# Antibody variants against a Knr4/Smi1-like protein

The surface covered by this antibody Fv is a largely helical patch, with adjoining loop residues, on a Knr4/Smi1-like domain-containing protein from Actinomycetes. It mixes exposed hydrophobic side chains with acidic ones. All structures and binding outcomes here were computed, and none has been measured.

Target sequence: MNAPASERELRDLEAALGQSLPRALRELLLVSDGVVDADGTDVVWSAEHIGLTNAEFRGSADFRMLYMPFDALVFFGDNGGGDQFAAVRTPERDDVFVWDHENDSRTWVAARLETYLRGALSRPGEDWYR

Starting design: VH: QVQLQESGPGLVKPSETLSLTCTVSGFSVSSSIWKWVRQAPGKGLEWLGVIYGKGRTAYNTPFTSRLTISVDTSKNQFSLKLSSVTAADTAVYYCARLVHLGALHWGQGTLVTVSS VL: EIVLTQSPDFQSVTPKEKVTITCRASQSVSSFLHWYQQKPDQSPKLLIKHASTLQSGIPSRFSGSGSGTDFTLTINSLEAEDAATYYCQQSHVNPETFGQGTKLEIK

Co-folded model of the target and the binder:
Amino acid sequence: MNAPASERELRDLEAALGQSLPRALRELLLVSDGVVDADGTDVVWSAEHIGLTNAEFRGSADFRMLYMPFDALVFFGDNGGGDQFAAVRTPERDDVFVWDHENDSRTWVAARLETYLRGALSRPGEDWYR
Amino acid sequence: QVQLQESGPGLVKPSETLSLTCTVSGFSVSSSIWKWVRQAPGKGLEWLGVIYGKGRTAYNTPFTSRLTISVDTSKNQFSLKLSSVTAADTAVYYCARLVHLGALHWGQGTLVTVSS
Amino acid sequence: EIVLTQSPDFQSVTPKEKVTITCRASQSVSSFLHWYQQKPDQSPKLLIKHASTLQSGIPSRFSGSGSGTDFTLTINSLEAEDAATYYCQQSHVNPETFGQGTKLEIK
């Protein structure tokens, strides 16, 4: 368990994203600023990491040239191997998707954050969502 | 520590193809986004193109008909071919690795002169 | 294409002084602007990424600020080793472009 993110940090993140965070993610970050599994993988990133990563996905010319737009997603964690997990924000939904950086696929993983966390934390080092 | 080393002929004749290879050490070529940038003598920097390590590419518009960027995962290398060169293509050529948010980590550079 | 215009083109500076270099974009690049140092016969070296984030291993006398169209690289208490050409680069809009450079010399 990490120290909580501050309310100010979350407001700054939401301003940078131009939208509110998914409620479950916001509540989690107010308890722990990121979540690390037994293998040291950031299954949920810190608020700062979330902000920087989503800025890159949404605003980088490199990502625009190589991938379909990411504006509908908010990324929040990874599996330690390059796959990255996101919540859907357009429309606002609780679903979790995984982005495969090798082929740009966006595949459903879980109906909500809690289900994602249960999978990721119970099976460290596995691609449990496959 | 990641190292990028450009290699290739330093002299290329006009109308021929400039061919360069970037050898990557300390990191897998398939795990990152790689770029070519050049700098004509006494001039500024010009972005040429990008390759995602599994082969997706994009090129700067003036080069789309002449430029090919490719990757060889077995040799941990990526390469540039620029066809139909002229004296205007004389430059130091840099390979580069994408660092977070679009910033670059640069190779050592190699001068290529286009001359008869 | 986004034109990045640096100012000044050249500056002769005294050690320990504060130096300010600006980069102005012809249209917004958000915060996707990066600063590089290039010494003679060397490749560019990343100093500042994403407008204001100091790259690991770079001395804290370097800092960056700005967003949108106006960006600044600041060197507090210049050292002799900082004599170099400095470039800004935007990575927001394709094609990626670089400023024309600012050459710093030590008096």
């Amino acid at each position: 368990m990490n120290a909580p993110a501050s309310e100010r940090e979350l407001r700054d993140l939401e301003a940078a994203l131009g939208q509110s965070l998914p409620r479950a993610l916001r509540e989690l970050l107010l308890v722990s600023d990121g979540v690390v599994d037994a293998d040291g993988t950031d299954v949920v990133w810190s608020a700062e990491h979330i902000g920087l990563t989503n800025a890159e996905f949404r605003g980088s010319a490199d990502f625009r040239m190589l991938y379909m737009p990411f504006d509908a997603l908010v990324f929040f964690g990874d599996n330690g191997g390059g796959d990255q997990f996101a919540a859907v924000r357009t429309p606002e939904r609780d679903d979790v998707f995984v982005w495969d950086h090798e082929n740009d696929s966006r595949t459903w993983v879980a109906a909500r954050l809690e289900t994602y966390l249960r999978g990721a934390l119970s099976r460290p080092g596995e691609d449990w969502y496959r | 520590q990641v190292q990028l080393q450009e290699s290739g002929p330093g002299l290329v004749k006009p109308s021929e193809t400039l061919s360069l290879t970037c050898t990557v050490s300390g990191f897998s070529v398939s795990s990152s986004i790689w770029k070519w940038v050049r700098q004509a003598p006494g001039k500024g920097l010009e972005w040429l193109g990008v390759i995602y390590g599994k082969g997706r590419t994009a090129y700067n518009t003036p080069f789309t008909s002449r430029l090919t960027i490719s990757v060889d995962t077995s040799k941990n290398q990526f390469s540039l071919k620029l066809s139909s060169v002229t004296a205007a293509d004389t430059a130091v050529y840099y390979c580069a690795r994408l660092v977070h948010l679009g910033a670059l980590h640069w190779g050592q550079g190699t001068l290529v002169t286009v001359s008869s | 294409e986004i034109v990045l215009t640096q100012s000044p083109d050249f500056q002769s500076v005294t050690p320990k002084e504060k130096v300010t270099i600006t980069c102005r974009a012809s249209q917004s690049v958000s915060s996707f602007l990066h600063w590089y140092q290039q010494k003679p016969d060397q490749s560019p070296k990343l100093l500042i990424k994403h407008a204001s984030t100091l790259q690991s291993g770079i001395p804290s006398r370097f800092s960056g600020s700005g967003s949108g169209t106006d960006f600044t690289l600041t060197i507090n208490s210049l050292e002799a080793e900082d004599a170099a050409t400095y470039y800004c680069q935007q990575s927001h809009v394709n094609p990626e472009t670089f400023g024309q450079g600012t050459k710093l010399e030590i008096k």

Binder residues are marked HC (heavy chain) or LC (light chain), and unmarked residues belong to the target. Numbering runs sequentially along each chain and follows no antibody scheme.

In the starting model, CDR-H3 and CDR-L1 covered the stretch from Leu52 to Ser60, while CDR-L3 hydrogen-bonded to Gly59, Ala61 and Arg64. HC Lys35 paired with Asp62, and CDR-H2 lay over Met65 and Leu66, reaching toward Glu102. Each mutant was compared with its parent, the best design up to that point.

## 1. LC Thr53Leu

LC Thr53Leu improved predicted binding. The CDR-L2 threonine had made no lasting contact, whereas leucine rested against Leu52. Its longer, nonpolar side chain probably covered hydrophobic surface that threonine left exposed. This mutant became the parent.

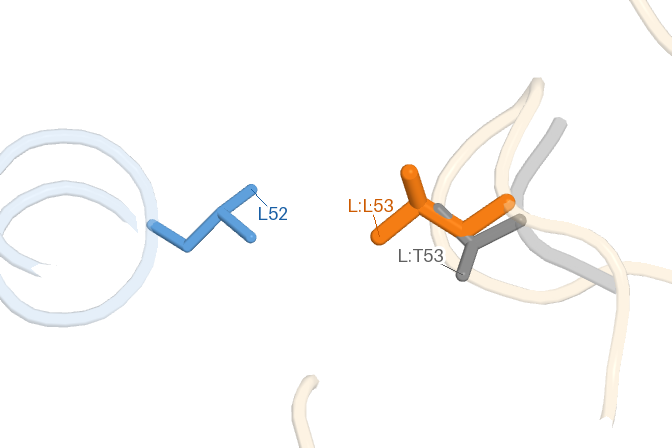
LC Thr53Leu is shown beside Leu52, with the old side chain gray, the new one orange and the target residue blue. Each close-up shows one of several predicted models, with close polar atoms joined by dashes; some don't hold up in repeat predictions, and the text doesn't count them.

## 2. HC Arg56Gly + HC Leu101Thr

The calculation disfavored HC Arg56Gly + HC Leu101Thr, and the parent was kept. In that parent, the CDR-H2 arginine lay against Met65 and hydrogen-bonded to its backbone; glycine only grazed Leu66. In CDR-H3, threonine preserved the backbone hydrogen bond to Glu56 but lost leucine's packing against Leu52 and Glu56. HC Tyr52 also lost its hydrogen bond to Asp62. Shorter side chains plausibly left the interface less well filled, though neither edit was isolated.

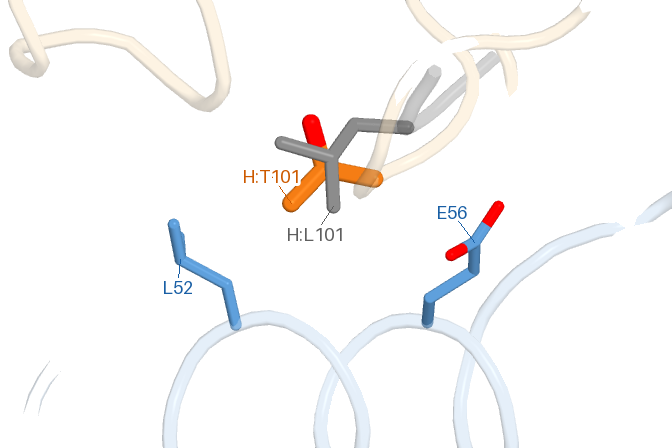
HC Leu101Thr is shown with Leu52 and Glu56.

## 3. LC Phe32Ile

LC Phe32Ile was predicted to be very harmful and was dropped. The CDR-L1 phenylalanine had spread across Ala55, Glu56, Gly59 and Ser60, and with isoleucine the binder could not be placed reliably. This patch of mostly small residues probably suits a broad, flat ring better than a branched chain.

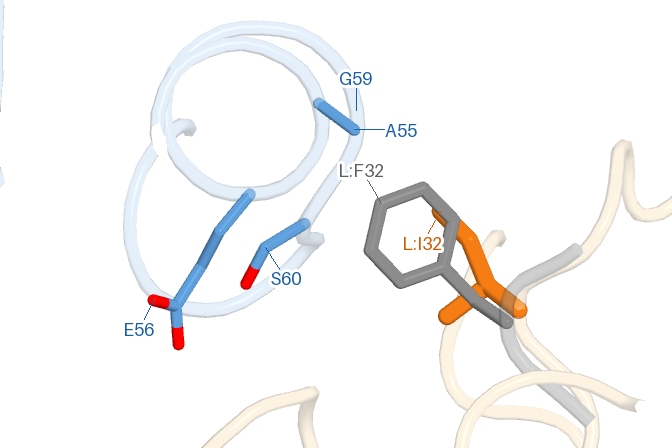
LC Phe32Ile is overlaid on the parent's pose beside Ala55, Glu56, Gly59 and Ser60.

## 4. HC His100Asp + HC Leu101Ile + HC Leu104Phe

With HC His100Asp + HC Leu101Ile + HC Leu104Phe, predicted binding was greatly reduced, so the parent stayed. Of these CDR-H3 residues, HC Leu101 had engaged Leu52 and Glu56, HC His100 had brushed Glu56, and HC Leu104 had no stable contact. The mutant gave no dependable complex. Aspartate may have repelled Glu56, or the other edits may have reshaped the loop.

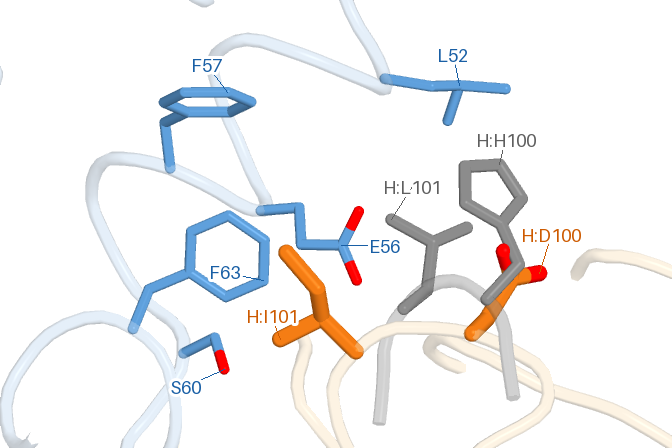
HC Leu101Ile and HC His100Asp are overlaid on the parent's pose near Leu52, Glu56, Phe57, Ser60 and Phe63.

## 5. HC Tyr52Phe + HC Arg56Gly

HC Tyr52Phe + HC Arg56Gly left predicted binding essentially unchanged and was not carried forward. In CDR-H2, phenylalanine still met Met65 and Leu66 but lacked the hydroxyl for bonding to Asp62, and glycine gave up arginine's hold on Met65. HC Val50 and LC Asn94 gained contact with Met65, perhaps compensating. This points toward HC Leu101Thr as the costly edit in mutant 2, without proving it.

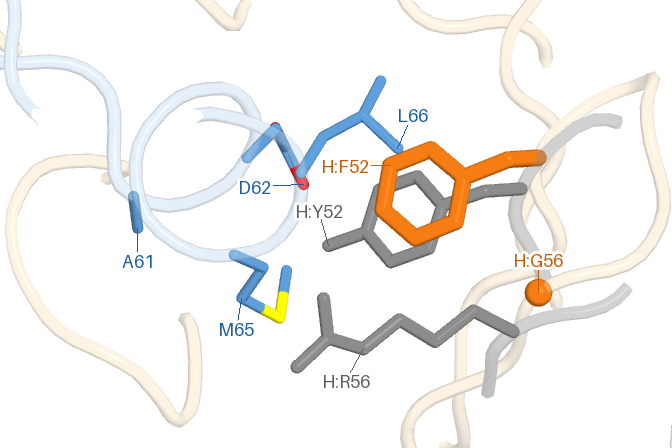
HC Tyr52Phe and HC Arg56Gly appear with Ala61, Asp62, Met65 and Leu66.

## 6. HC Lys35Asn

HC Lys35Asn was strongly disfavored by the calculation and set aside. The CDR-H1 lysine had formed a salt bridge with Asp62, and its replacement left the binding mode uncertain. Short, neutral asparagine cannot supply that pairing. Lysine may also have eased repulsion between Asp62 and nearby LC Glu96.

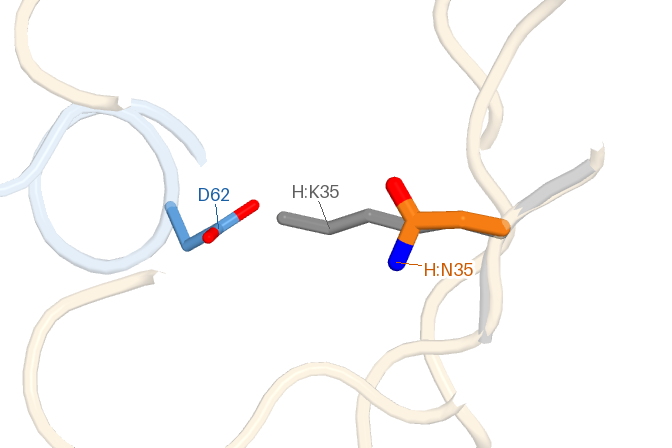
HC Lys35Asn is overlaid on the parent's pose next to Asp62.

## 7. HC Ile33Leu + HC Leu98His

HC Ile33Leu + HC Leu98His was predicted to be harmless but brought no gain, so the parent remained. The binder shifted, with the CDR-H1 leucine meeting Asp62 and Phe63 where isoleucine had met Leu66. In CDR-H3, histidine exchanged leucine's contact with Asp62 for packing and a hydrogen bond at Glu56. HC Tyr52 left Asp62 and Met65 for Tyr67 and His101. The gains and losses apparently balanced.

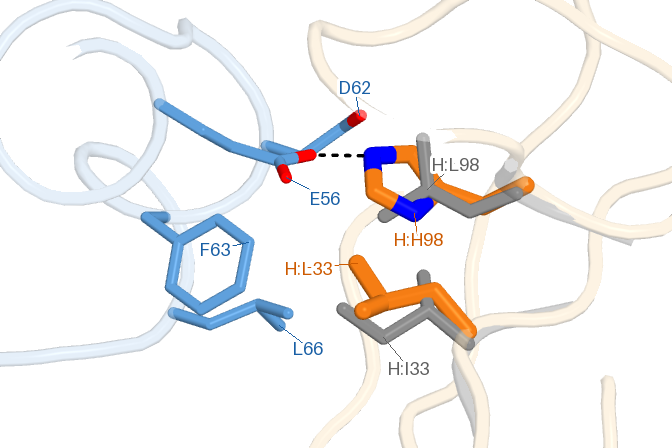
HC Ile33Leu and HC Leu98His appear near Glu56, Asp62, Phe63 and Leu66, with the parent overlaid on the new pose.

## 8. LC Phe32Lys

LC Phe32Lys sharply reduced predicted binding and was discarded. No trustworthy arrangement emerged once the ring over Ala55, Glu56, Gly59 and Ser60 was gone. Lysine could in principle pair with Glu56, but this result and the isoleucine mutant suggest that flat, nonpolar coverage mattered more.

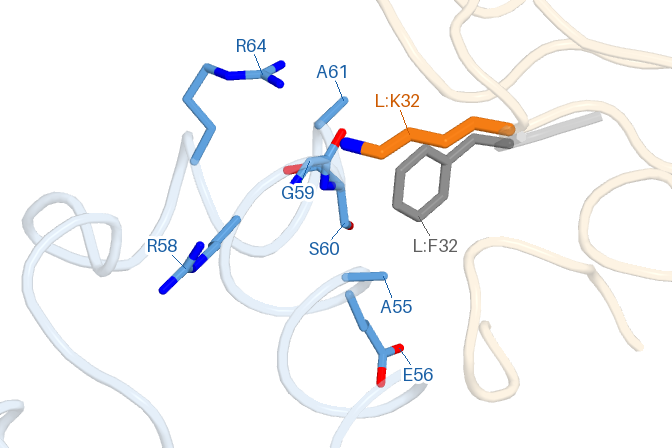
LC Phe32Lys is overlaid on the parent's pose among residues including Ala55, Glu56, Gly59 and Ser60.

## 9. LC His92Gln

The calculation heavily disfavored LC His92Gln, and histidine was retained. This CDR-L3 residue had sat against Gly59 and hydrogen-bonded to its backbone, while its own main chain bonded to Ala61 and Arg64. The mutant could not be positioned with confidence. Glutamine can also form hydrogen bonds, so the ring's particular geometry probably mattered.

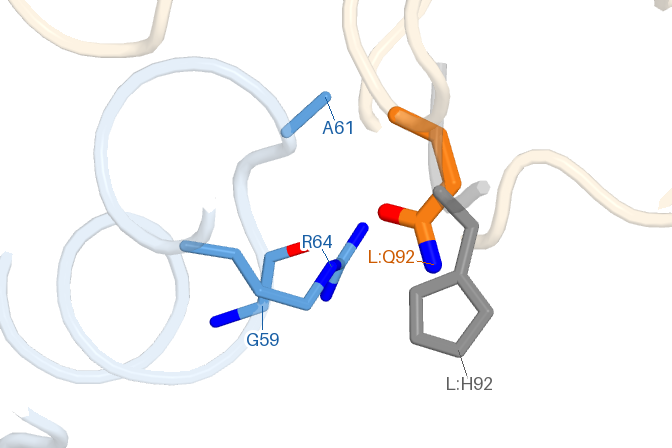
LC His92Gln is shown with Gly59, Ala61 and Arg64.

## 10. HC Ile33Tyr + LC Asn94Tyr

HC Ile33Tyr + LC Asn94Tyr was predicted to be helpful, and the mutant became the parent. Where isoleucine had contacted only Leu66, HC Tyr33 also reached Phe63 and Tyr67, hydrogen-bonding to the latter. In CDR-L3, asparagine had skimmed Ala61 and Met65; LC Tyr94 settled against Ala61, Asp62, Met65 and Leu66 and hydrogen-bonded to Asp62, which HC Tyr52 released. Tyrosine's ring and hydroxyl plausibly suited this mixed surface, but the gain cannot be assigned to either edit alone.

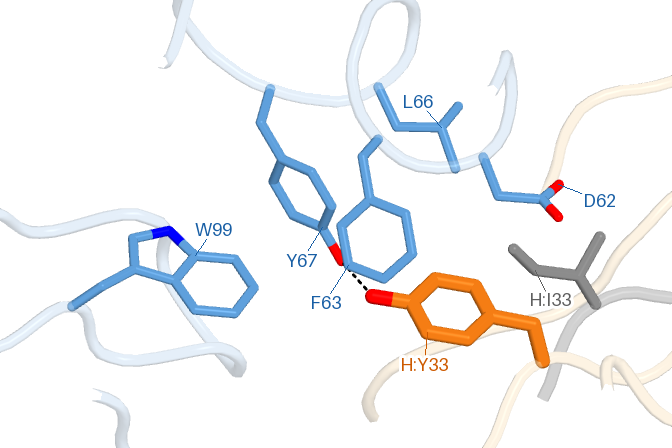
HC Ile33Tyr is shown with Asp62, Phe63, Leu66, Tyr67 and Trp99.

## 11. HC Arg56Ser + LC Ser91Val

HC Arg56Ser + LC Ser91Val reduced predicted binding and was not adopted. HC Arg56 made only glancing contacts in this parent, as did its replacement, and the CDR-L3 valine kept the main-chain hydrogen bond with Ala61. These direct contacts do not explain the loss. Neighbors may have been disturbed, since HC Tyr33 lost packing with Phe63, HC Tyr52 with Tyr67, and LC His92 with Arg64.

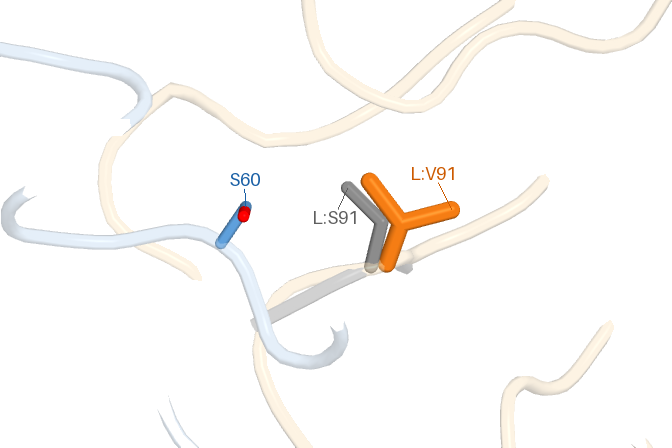
LC Ser91Val is shown beside Ser60.

## 12. HC Lys35His

HC Lys35His was predicted to be highly harmful, so lysine stayed. With the salt-bridge partner of Asp62 replaced, the complex was no longer modelled reliably. Histidine is shorter than lysine and mostly uncharged at neutral pH. Like asparagine, it probably lacked the necessary reach and charge.

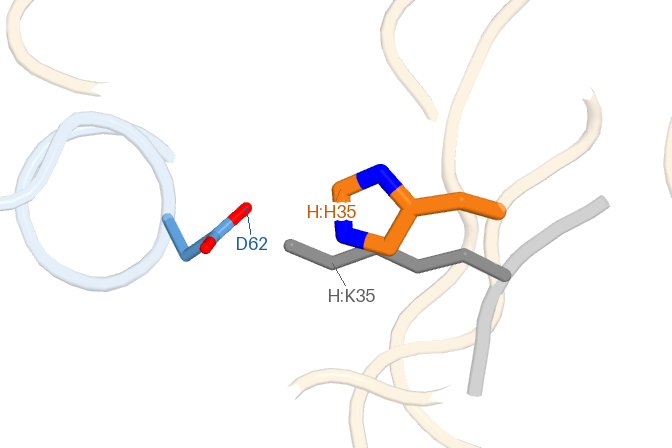
HC Lys35His is shown beside Asp62.

## 13. HC Tyr52Asn

After HC Tyr52Asn, predicted binding was about the same, and the parent was kept. Tyrosine's packing against Leu66 and Tyr67 gave way to a hydrogen bond with Tyr67, which HC Arg56 now also leaned against. The ring seemed dispensable here, perhaps because these new contacts offset its loss.

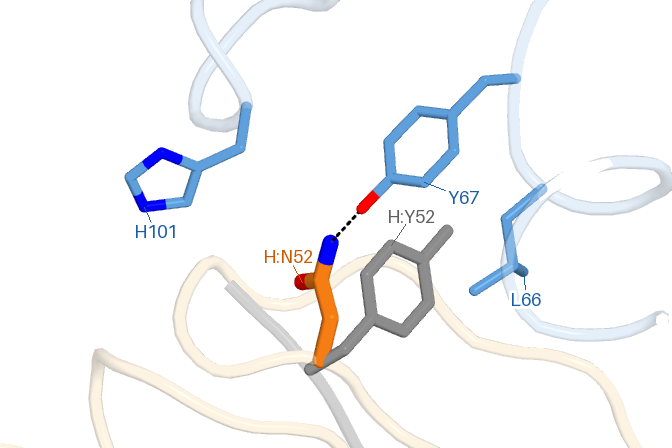
HC Tyr52Asn appears with Leu66, Tyr67 and His101.

## 14. HC Val29Ile + HC Tyr33Leu + HC Ala58Trp

HC Val29Ile + HC Tyr33Leu + HC Ala58Trp was favored by the calculation and became the parent. HC Leu33 lay against Asp62 and Leu66, giving up tyrosine's contacts with Phe63 and Tyr67. HC Ile29 in CDR-H1, like valine, made no steady contact, and HC Trp58 in CDR-H2 merely brushed Met65, as alanine had Leu66. Nearby, HC Val50 gained packing with Met65 and HC Arg56 bonded to its backbone, although LC Tyr94 lost Leu66. Better seating around Met65 may explain the gain, but no edit was isolated.

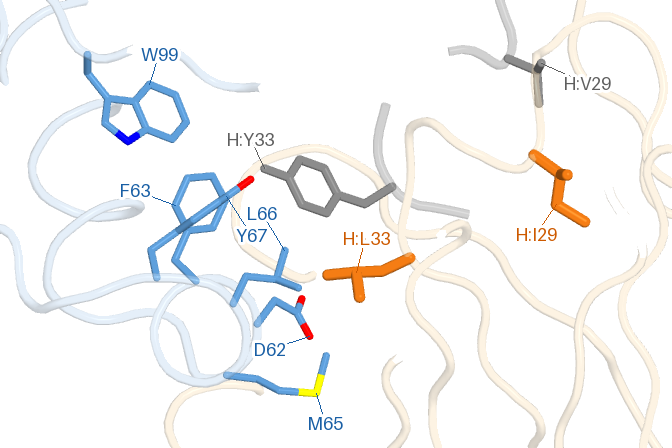
HC Tyr33Leu and HC Val29Ile appear with Asp62, Phe63, Met65, Leu66, Tyr67 and Trp99.

## 15. LC Phe32Tyr + LC His50Phe + LC Tyr94Arg

LC Phe32Tyr + LC His50Phe + LC Tyr94Arg greatly reduced predicted binding and was dropped. Its placement on the target was unresolved. The added hydroxyl may have crowded the patch from Ala55 to Ser60, and arginine removed the ring lying over Ala61, Asp62 and Met65. LC His50 in CDR-L2 had only grazed Leu52 and Ala55, though any of these edits could have contributed.

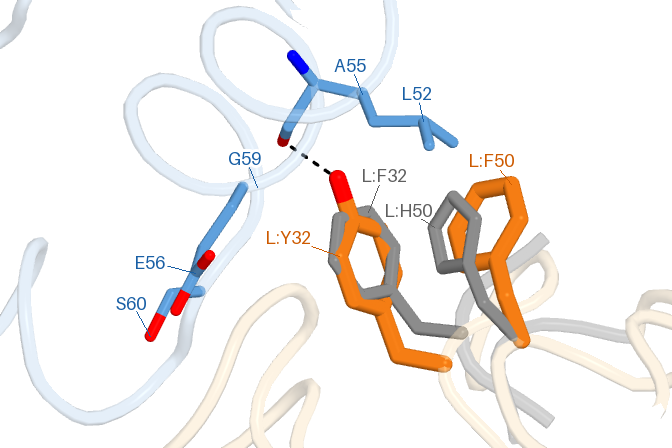
LC Phe32Tyr and LC His50Phe appear with Leu52, Ala55, Glu56, Gly59 and Ser60.

## 16. HC Arg56Leu + HC Leu101Ile + LC His92Tyr

HC Arg56Leu + HC Leu101Ile + LC His92Tyr was strongly disfavored by the calculation, leaving the parent in place. HC Leu56 met Leu66 instead of Met65, losing arginine's hydrogen bond, while HC Ile101 preserved leucine's contacts. LC Tyr92 kept the main-chain bond to Arg64 but lost Gly59 and Ala61. Given mutant 9, removing histidine was the likeliest cause.

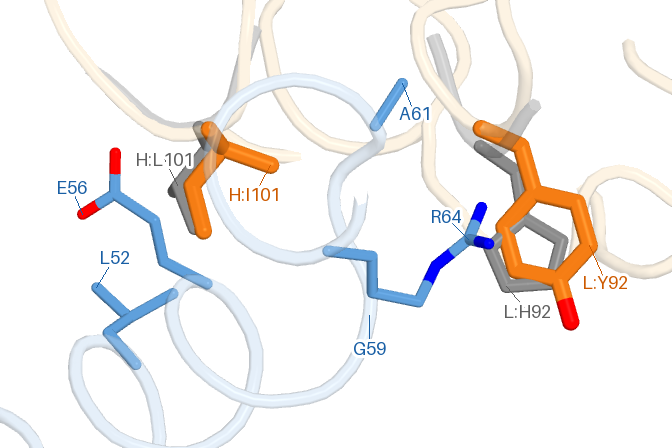
LC His92Tyr and HC Leu101Ile appear with Leu52, Glu56, Gly59, Ala61 and Arg64.

## The best design and what the target wants

Mutant 14 was the best overall, with predicted binding much improved over the start and a confidently modelled interface. Relative to the start, it carried HC Val29Ile + HC Ile33Leu + HC Ala58Trp + LC Thr53Leu + LC Asn94Tyr.

Final design: VH: QVQLQESGPGLVKPSETLSLTCTVSGFSISSSLWKWVRQAPGKGLEWLGVIYGKGRTWYNTPFTSRLTISVDTSKNQFSLKLSSVTAADTAVYYCARLVHLGALHWGQGTLVTVSS VL: EIVLTQSPDFQSVTPKEKVTITCRASQSVSSFLHWYQQKPDQSPKLLIKHASLLQSGIPSRFSGSGSGTDFTLTINSLEAEDAATYYCQQSHVYPETFGQGTKLEIK

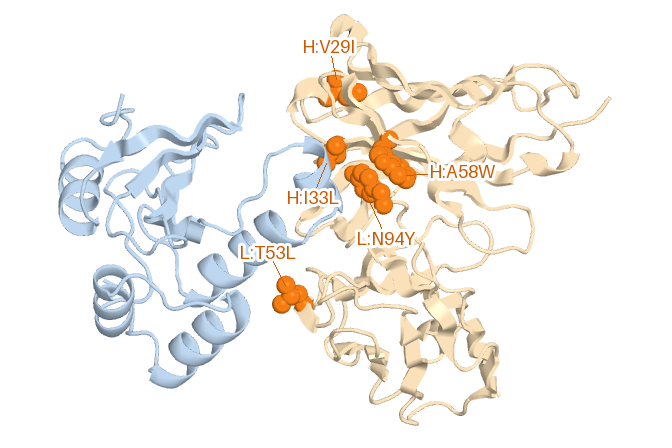
The whole final complex shows the target in pale blue, the binder in pale orange and the side chains that differ from the start as orange spheres.

The predictions favor an interface anchored by the long, positive HC Lys35 at Asp62, the flat ring of LC Phe32 over Ala55, Glu56, Gly59 and Ser60, and the hydrogen-bonding ring of LC His92 at Gly59. Every mutant that altered one of these fared far worse, even when the substitution looked mild.

Around those anchors, the predictions favor hydrophobic cover for Leu52, from LC Leu53 and probably HC Leu101. They also favor filling the surface around Asp62, Met65 and Leu66 with LC Tyr94 and a leucine or tyrosine at HC position 33, though that evidence came from combined edits. HC positions 52 and 56 appeared more tolerant.

Beyond replacing the anchors, the changes to treat cautiously are a small polar residue at HC position 101, an acid near Glu56, a branched residue at LC position 91 and arginine at LC position 94. Each appeared in a disfavored mutant, but only alongside other edits.